Q: The target is a MarR family winged helix-turn-helix transcriptional regulator from Pseudomonadota.

Target sequence: MGEFDVLAALRRKGPPYQLSPNQLQSMVLISSGALTNRINRLEEAALVTRSPDPEDRRGVIVTLTDKGLAVIEDAVVHHLAAEAELIETLDAEERAQLAGLLKKLLQAHED

Starting minibinder: MSLEELEELLKAIIKILKRLRFYMLFIGPPSPNDEDDEELIGVNKIYKRAKRRYRRVREERKREQ

This is the structural model for those sequences.
Amino acid sequence: MGEFDVLAALRRKGPPYQLSPNQLQSMVLISSGALTNRINRLEEAALVTRSPDPEDRRGVIVTLTDKGLAVIEDAVVHHLAAEAELIETLDAEERAQLAGLLKKLLQAHED
Amino acid sequence: MSLEELEELLKAIIKILKRLRFYMLFIGPPSPNDEDDEELIGVNKIYKRAKRRYRRVREERKREQ
Repeated sequence: MGEFDVLAALRRKGPPYQLSPNQLQSMVLISSGALTNRINRLEEAALVTRSPDPEDRRGVIVTLTDKGLAVIEDAVVHHLAAEAELIETLDAEERAQLAGLLKKLLQAHED
Repeated sequence: MSLEELEELLKAIIKILKRLRFYMLFIGPPSPNDEDDEELIGVNKIYKRAKRRYRRVREERKREQ
């Protein structure tokens, strides 16, 4: 489940399927150390590549490979799409409203 | 509201947020603009906050037992 989060974040971005590790960190729910390890394993499997960030001389850009794209697209079709079925009954406006209402309920007990 | 009721409410909120996050990350349309990232990031923040609250409530309930 978590092994697909990085691939999904890159795919979601659209071509050329690129994010920095900091951008990835904001989209996935694992620690920075766990993210680094996850990216290493994905690179070893040829599902992503790293390249120098032209705007940060010490930074890198993570790019989804063609193999990585095929893996995440197959996983969505065959294993993952059913988990979103209930949420798909809502339209985009309703989903945004739901997030806001859940935030409001959460805040009601923070004083 | 009792701590037991609050724990159950937080579990329900977390469950719904997980499904919403899952849709946005895996299923929803491509979001090429950095501004579109804000919706997912916002849901992630709410989810993390809910999880922190849930852990605190569970710990408090254990101390009361």

A: All structures and binding effects here are a model's predictions, plausible but unmeasured.

Q: What do the binder substitutions F26N and D37L do together?

A: Predicted binding is about unchanged, so neither is kept. Phe26, in the binder's first helix, packs against the target's Phe4, Asp5, Ala8, Ile72 and Leu80; asparagine retains only Leu80 and a backbone hydrogen bond to Arg11. In the binder's loop, Leu37 gives up salt bridges to target Arg12 and Lys13 but packs on Lys13. The contacts don't explain why these losses are tolerated.

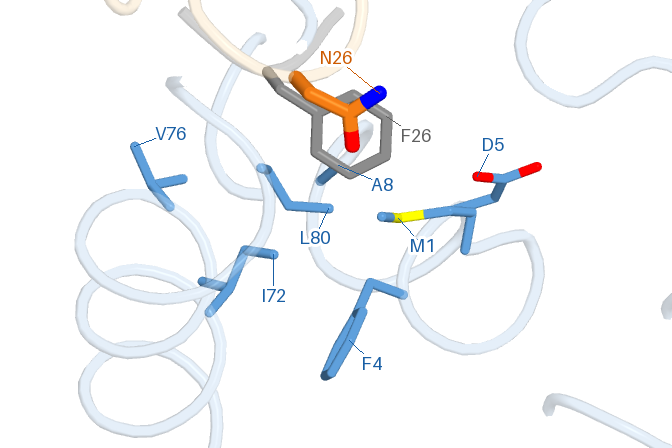
F26N near target Phe4, Ala8, Ile72 and Leu80, with the old side chain gray, the new one orange and target residues blue. Dashes in these pictures mark polar contacts in a single prediction; the discussion ignores those that don't recur across predictions.

Q: What about L40F, in the second helix?

A: It is predicted to bind worse. Phenylalanine touches the target's Arg12 and Met27, as leucine does, but the binder's Ile41 loses target Ser26. The larger ring may displace its neighbor.

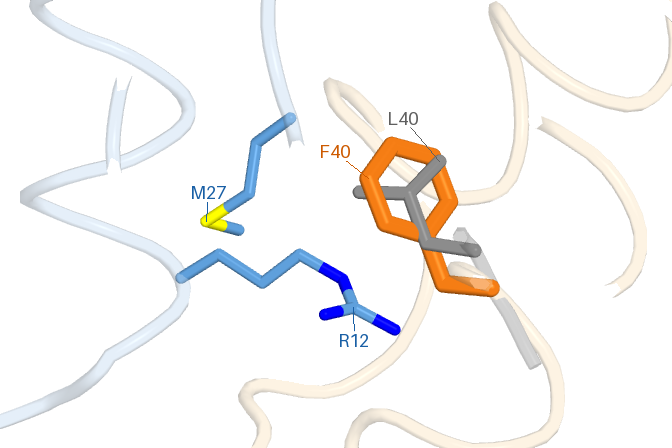
L40F beside target Arg12 and Met27.

Q: And L25P, in the first helix?

A: Predicted affinity decreases sharply, with no reliable bound arrangement. Leu25 rests on the target's Asp5, Ala8 and Ala9. Proline lacks both leucine's reach and a backbone amide hydrogen, so it probably disrupts the packing and the helix.

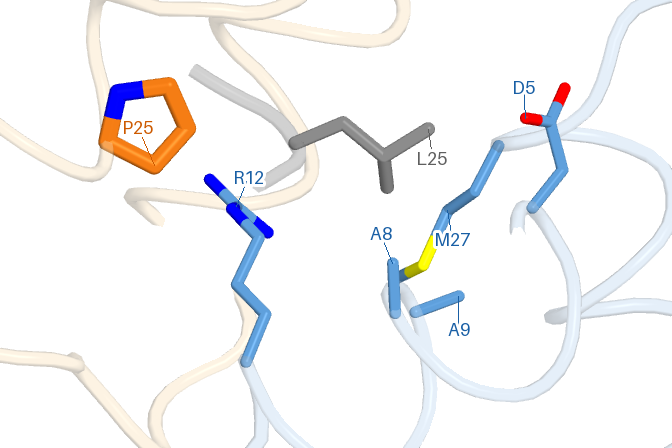
L25P, overlaid on the working design's pose, near target Asp5, Ala8 and Ala9.

Q: How does L40H fare?

A: Predicted binding is much weaker. Histidine keeps the target's Met27 but loses Arg12. With both rings faring poorly, this spot seems to suit a flexible, nonpolar side chain.

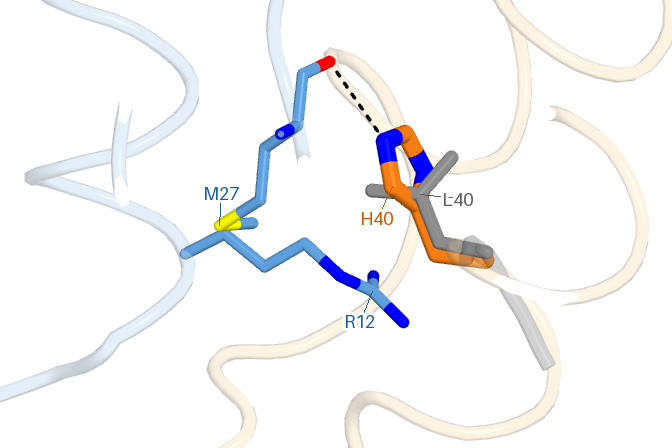
L40H with target Arg12 and Met27.

Q: What happens with L20V and R49S, one in each helix?

A: The pair is predicted to bind worse. Leu20 packs on the target's Arg95 and Ala99, while Arg49 lies against Leu106 and forms a salt bridge with Glu110. Neither shorter replacement holds a stable contact, and the binder's Ile16 also loses its packing. Lost reach is a likely cause, though either substitution could be responsible.

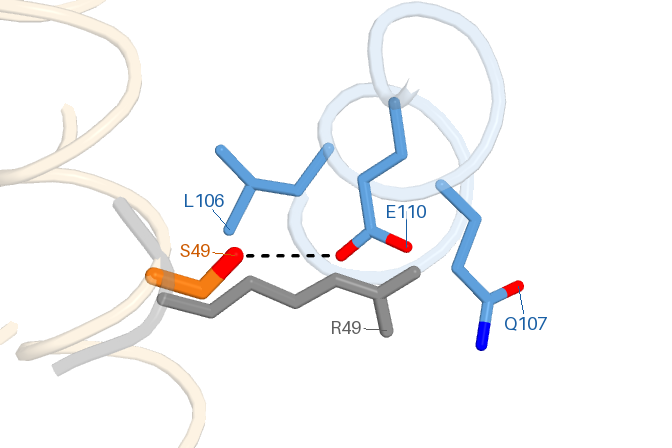
R49S near target Leu106 and Glu110.

Q: What does F22T do in the first helix?

A: Predicted affinity increases, and this becomes the working design. Phe22 touches the target's Met1, Leu80 and Glu83, whereas threonine touches only Leu80. The binder's Tyr23 also loses its hydrogen bond to target Arg95. Perhaps the ring is too bulky here, but the contacts alone don't account for the gain.

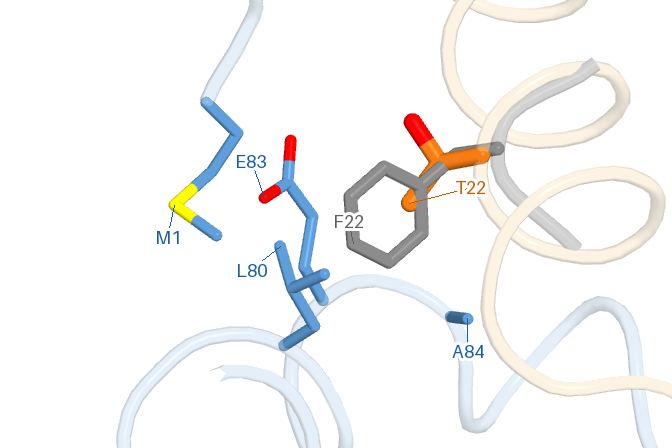
F22T near target Met1, Leu80 and Glu83.

Q: And A50G, in the second helix?

A: It is predicted to bind far worse, and its placement becomes uncertain. Ala50's methyl group sits against the target's Leu106. Glycine removes that group and probably loosens the helix too.

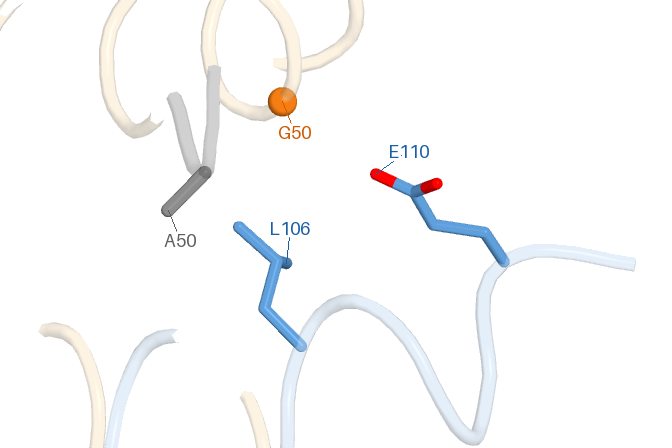
A50G, overlaid on the working design's pose, near target Leu106 and Glu110.

Q: What comes of combining M24A, in the first helix, with D34E, in the loop?

A: Predicted binding is stronger, so both join Thr22 in the working design. Ala24 preserves methionine's backbone hydrogen bond to target Arg12. The longer Glu34 keeps the salt bridge to target Lys13 and also reaches Gln23, packing and hydrogen bonding there. Elsewhere, the binder's Tyr23 gains a hydrogen bond to target Glu88, and its Arg21 trades a salt bridge with target Asp5 for a bond to Val28's backbone. The extra reach may help, but this round cannot separate the substitutions.

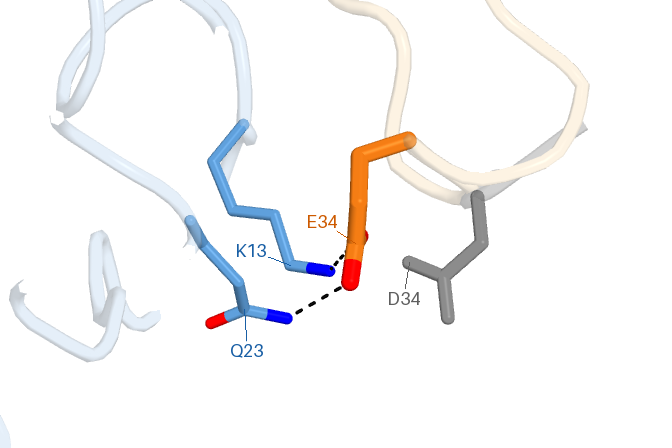
D34E beside target Lys13 and Gln23.

Q: How about F26L?

A: Predicted affinity decreases greatly. In the working design, Phe26 spans the target's Met1, Phe4, Asp5, Ala8, Ile72, Val76 and Leu80. Of these, leucine reaches only Val76 and Leu80. Underfilling this largely nonpolar pocket may be the cost, yet the smaller asparagine is tolerated alongside D37L in the starting design, so size cannot be the whole explanation.

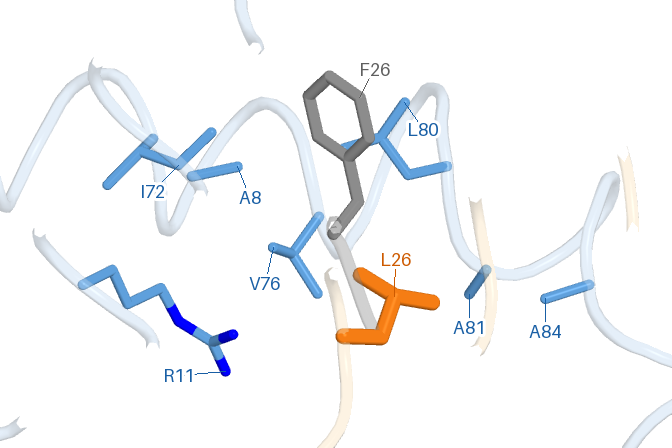
F26L among target Ala8, Ile72, Val76 and Leu80.

Q: And F26Y with G42F, in the second helix?

A: Predicted binding is weaker. Tyrosine keeps most of the ring's packing and adds hydrogen bonds to the target's Met1 backbone and Asp5. Phe42 meets target Ala99, Gly100 and Lys103, where glycine has no lasting contact. However, the binder's Tyr23 loses target Glu88 and its Ile27 loses target Leu80, so the added bulk may shift the fit.

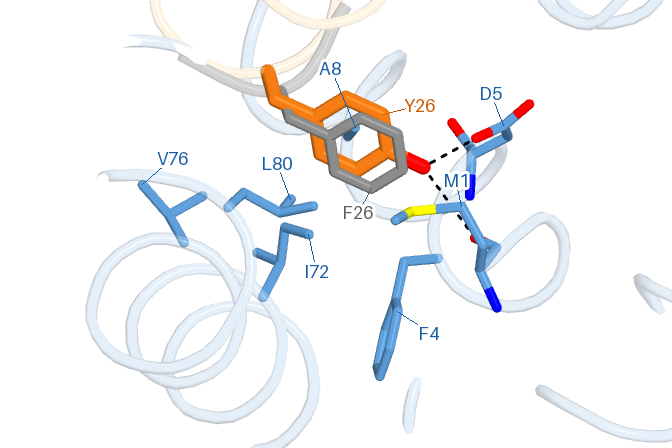
F26Y among target Met1, Phe4, Asp5 and Leu80.

Q: What if F26Y is paired with E39F, also in the second helix?

A: That combination is predicted to bind much worse. Tyr26 makes the same new hydrogen bonds, while Phe39 exchanges a salt bridge to target Arg95 for packing on Ala99. The binder's Ile16 also slips off target Leu98 and Leu102. Losing the charge pair may hurt, but tyrosine never appears alone, so each substitution's share is unclear.

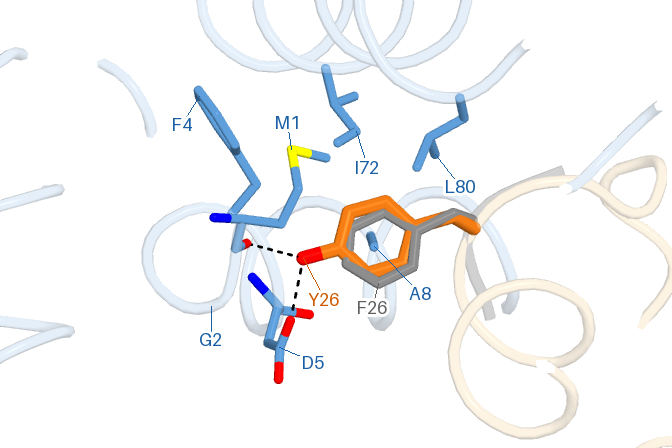
F26Y near target Met1, Asp5, Ala8 and Ile72.

Q: What is the effect of R21E, in the first helix?

A: Predicted affinity decreases steeply, and no convincing complex emerges. Arg21 donates hydrogen bonds to the backbone of the target's Met27 and Val28 and packs on Leu29. Glutamate cannot donate those bonds and may be repelled by the target's nearby Asp5.

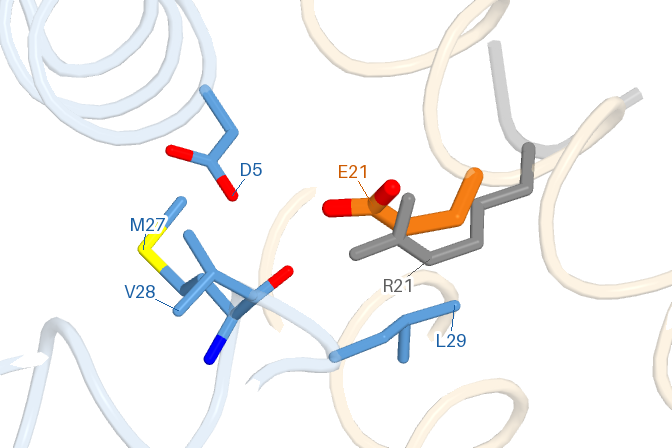
R21E near target Asp5, Met27, Val28 and Leu29.

Q: And S31P, in the loop?

A: Predicted binding stays about level, and serine is retained. Ser31 packs on the target's Arg12 and shares a backbone hydrogen bond with it; proline only grazes that residue. The binder's Arg21 regains its salt bridge to target Asp5, which may compensate, or the lost contact may simply matter little.

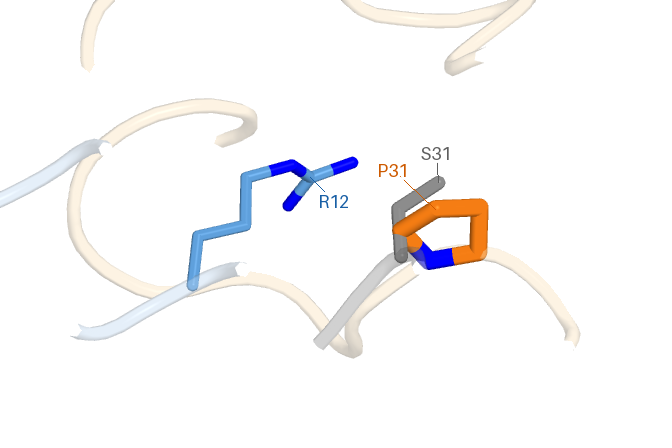
S31P beside target Arg12.

Q: What does F26R give?

A: Predicted binding is far weaker, without a dependable pose. Arginine would put a long, charged side chain where the ring meets the target's Phe4, Ile72 and Val76. Burying that charge is probably costly.

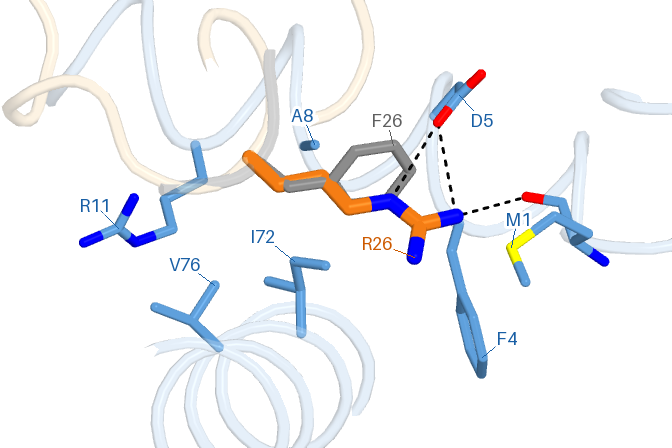
F26R among target Phe4, Ala8, Ile72 and Val76.

Q: How does L17A do, in the first helix?

A: It is predicted to bind worse. Leu17 packs against the target's Leu102, which alanine scarcely reaches. The shorter side chain likely leaves a gap in this hydrophobic contact.

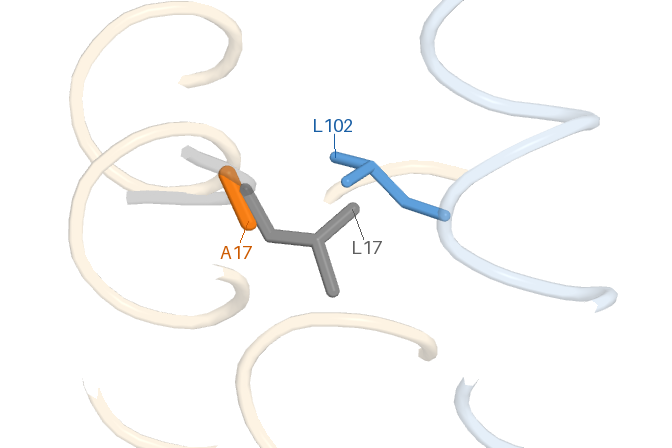
L17A beside target Leu102.

Q: And A24G?

A: Predicted affinity decreases greatly, and the binder has no well-defined placement. Ala24 hydrogen bonds to target Arg12 through its backbone, which glycine could also do. Since methionine and alanine both favor helices, glycine's flexibility is the likelier problem.

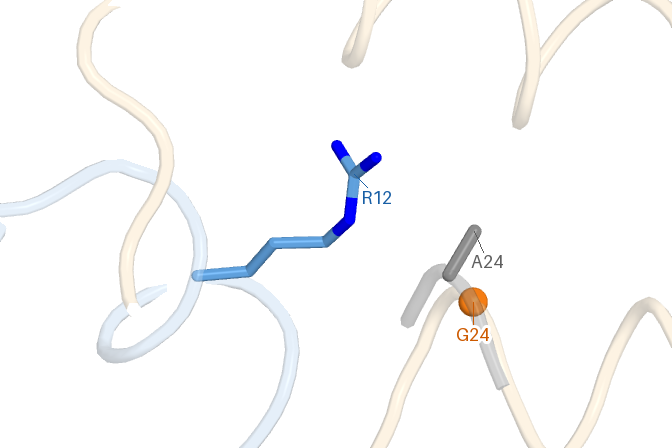
A24G near target Arg12.

Q: What about R21F together with S31D?

A: The pair is predicted to bind far worse, with no trustworthy arrangement on the target. Phenylalanine cannot supply Arg21's hydrogen bonds to the backbone of target Met27 and Val28, and aspartate adds a charge where Ser31 meets target Arg12. The R21E round makes the lost arginine a plausible cause, though S31D may contribute.

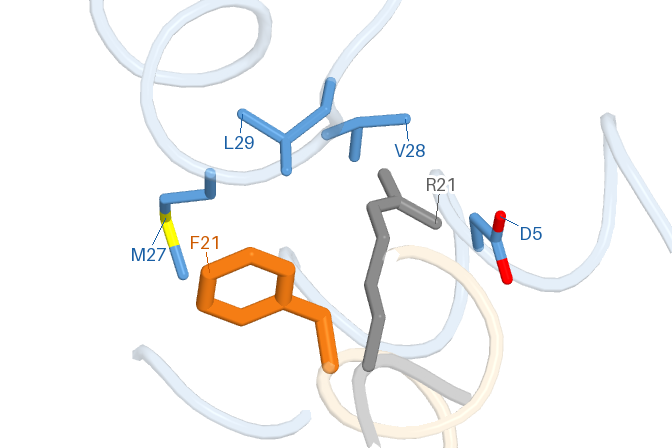
R21F near target Met27, Val28 and Leu29.

Q: What happens with L17Y?

A: Predicted binding is much weaker, and the pose is unresolved. Tyrosine brings a rigid ring and a hydroxyl to the spot where leucine meets target Leu102. Taken with L17A, this suggests a space suited to a medium-sized nonpolar side chain.

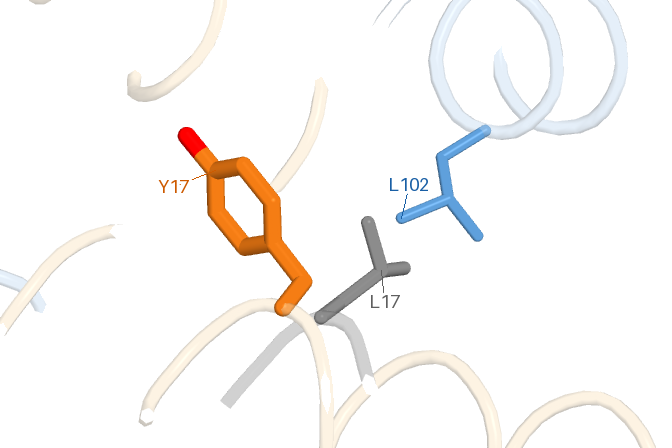
L17Y beside target Leu102.

Q: Which design is best overall?

A: The working design carrying F22T, M24A and D34E. It is predicted to bind far better than the start, with a confidently modelled interface.

Final sequence: MSLEELEELLKAIIKILKRLRTYALFIGPPSPNEEDDEELIGVNKIYKRAKRRYRRVREERKREQ

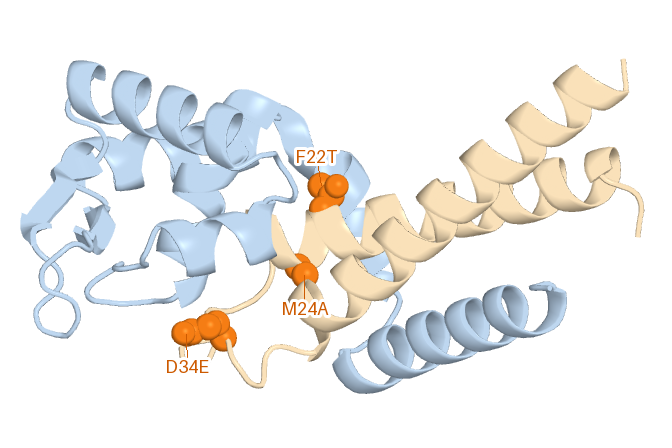
The final complex, with the target pale blue, the binder pale orange and side chains that differ from the start as orange spheres.

Q: What does this target want from a binder?

A: The predictions favor well-fitted nonpolar side chains: binder Leu17 against target Leu102, Leu25 against Ala8 and Ala9, Leu40 against Arg12 and Met27, and Ala50 against Leu106. Phenylalanine is the best-supported choice at binder position 26, in the pocket around target Phe4, Ile72 and Leu80, although the asparagine result leaves some doubt. At binder position 22, the smaller threonine is preferred over phenylalanine.

Among polar contacts, they favor binder Arg21 donating hydrogen bonds to the backbone of target Met27 and Val28. Paired substitutions give more tentative support to binder Glu34 facing target Lys13 and Gln23, Glu39 facing Arg95, and Arg49 facing Glu110, as well as to the binder's Leu20 and Ala24.

On the binder, the predictions argue against glycine or proline at helical contact positions, rings at 17 or 40, an acid at 21, and leucine or arginine at 26. They appear to reward fit and intact helices more than simply adding contacts.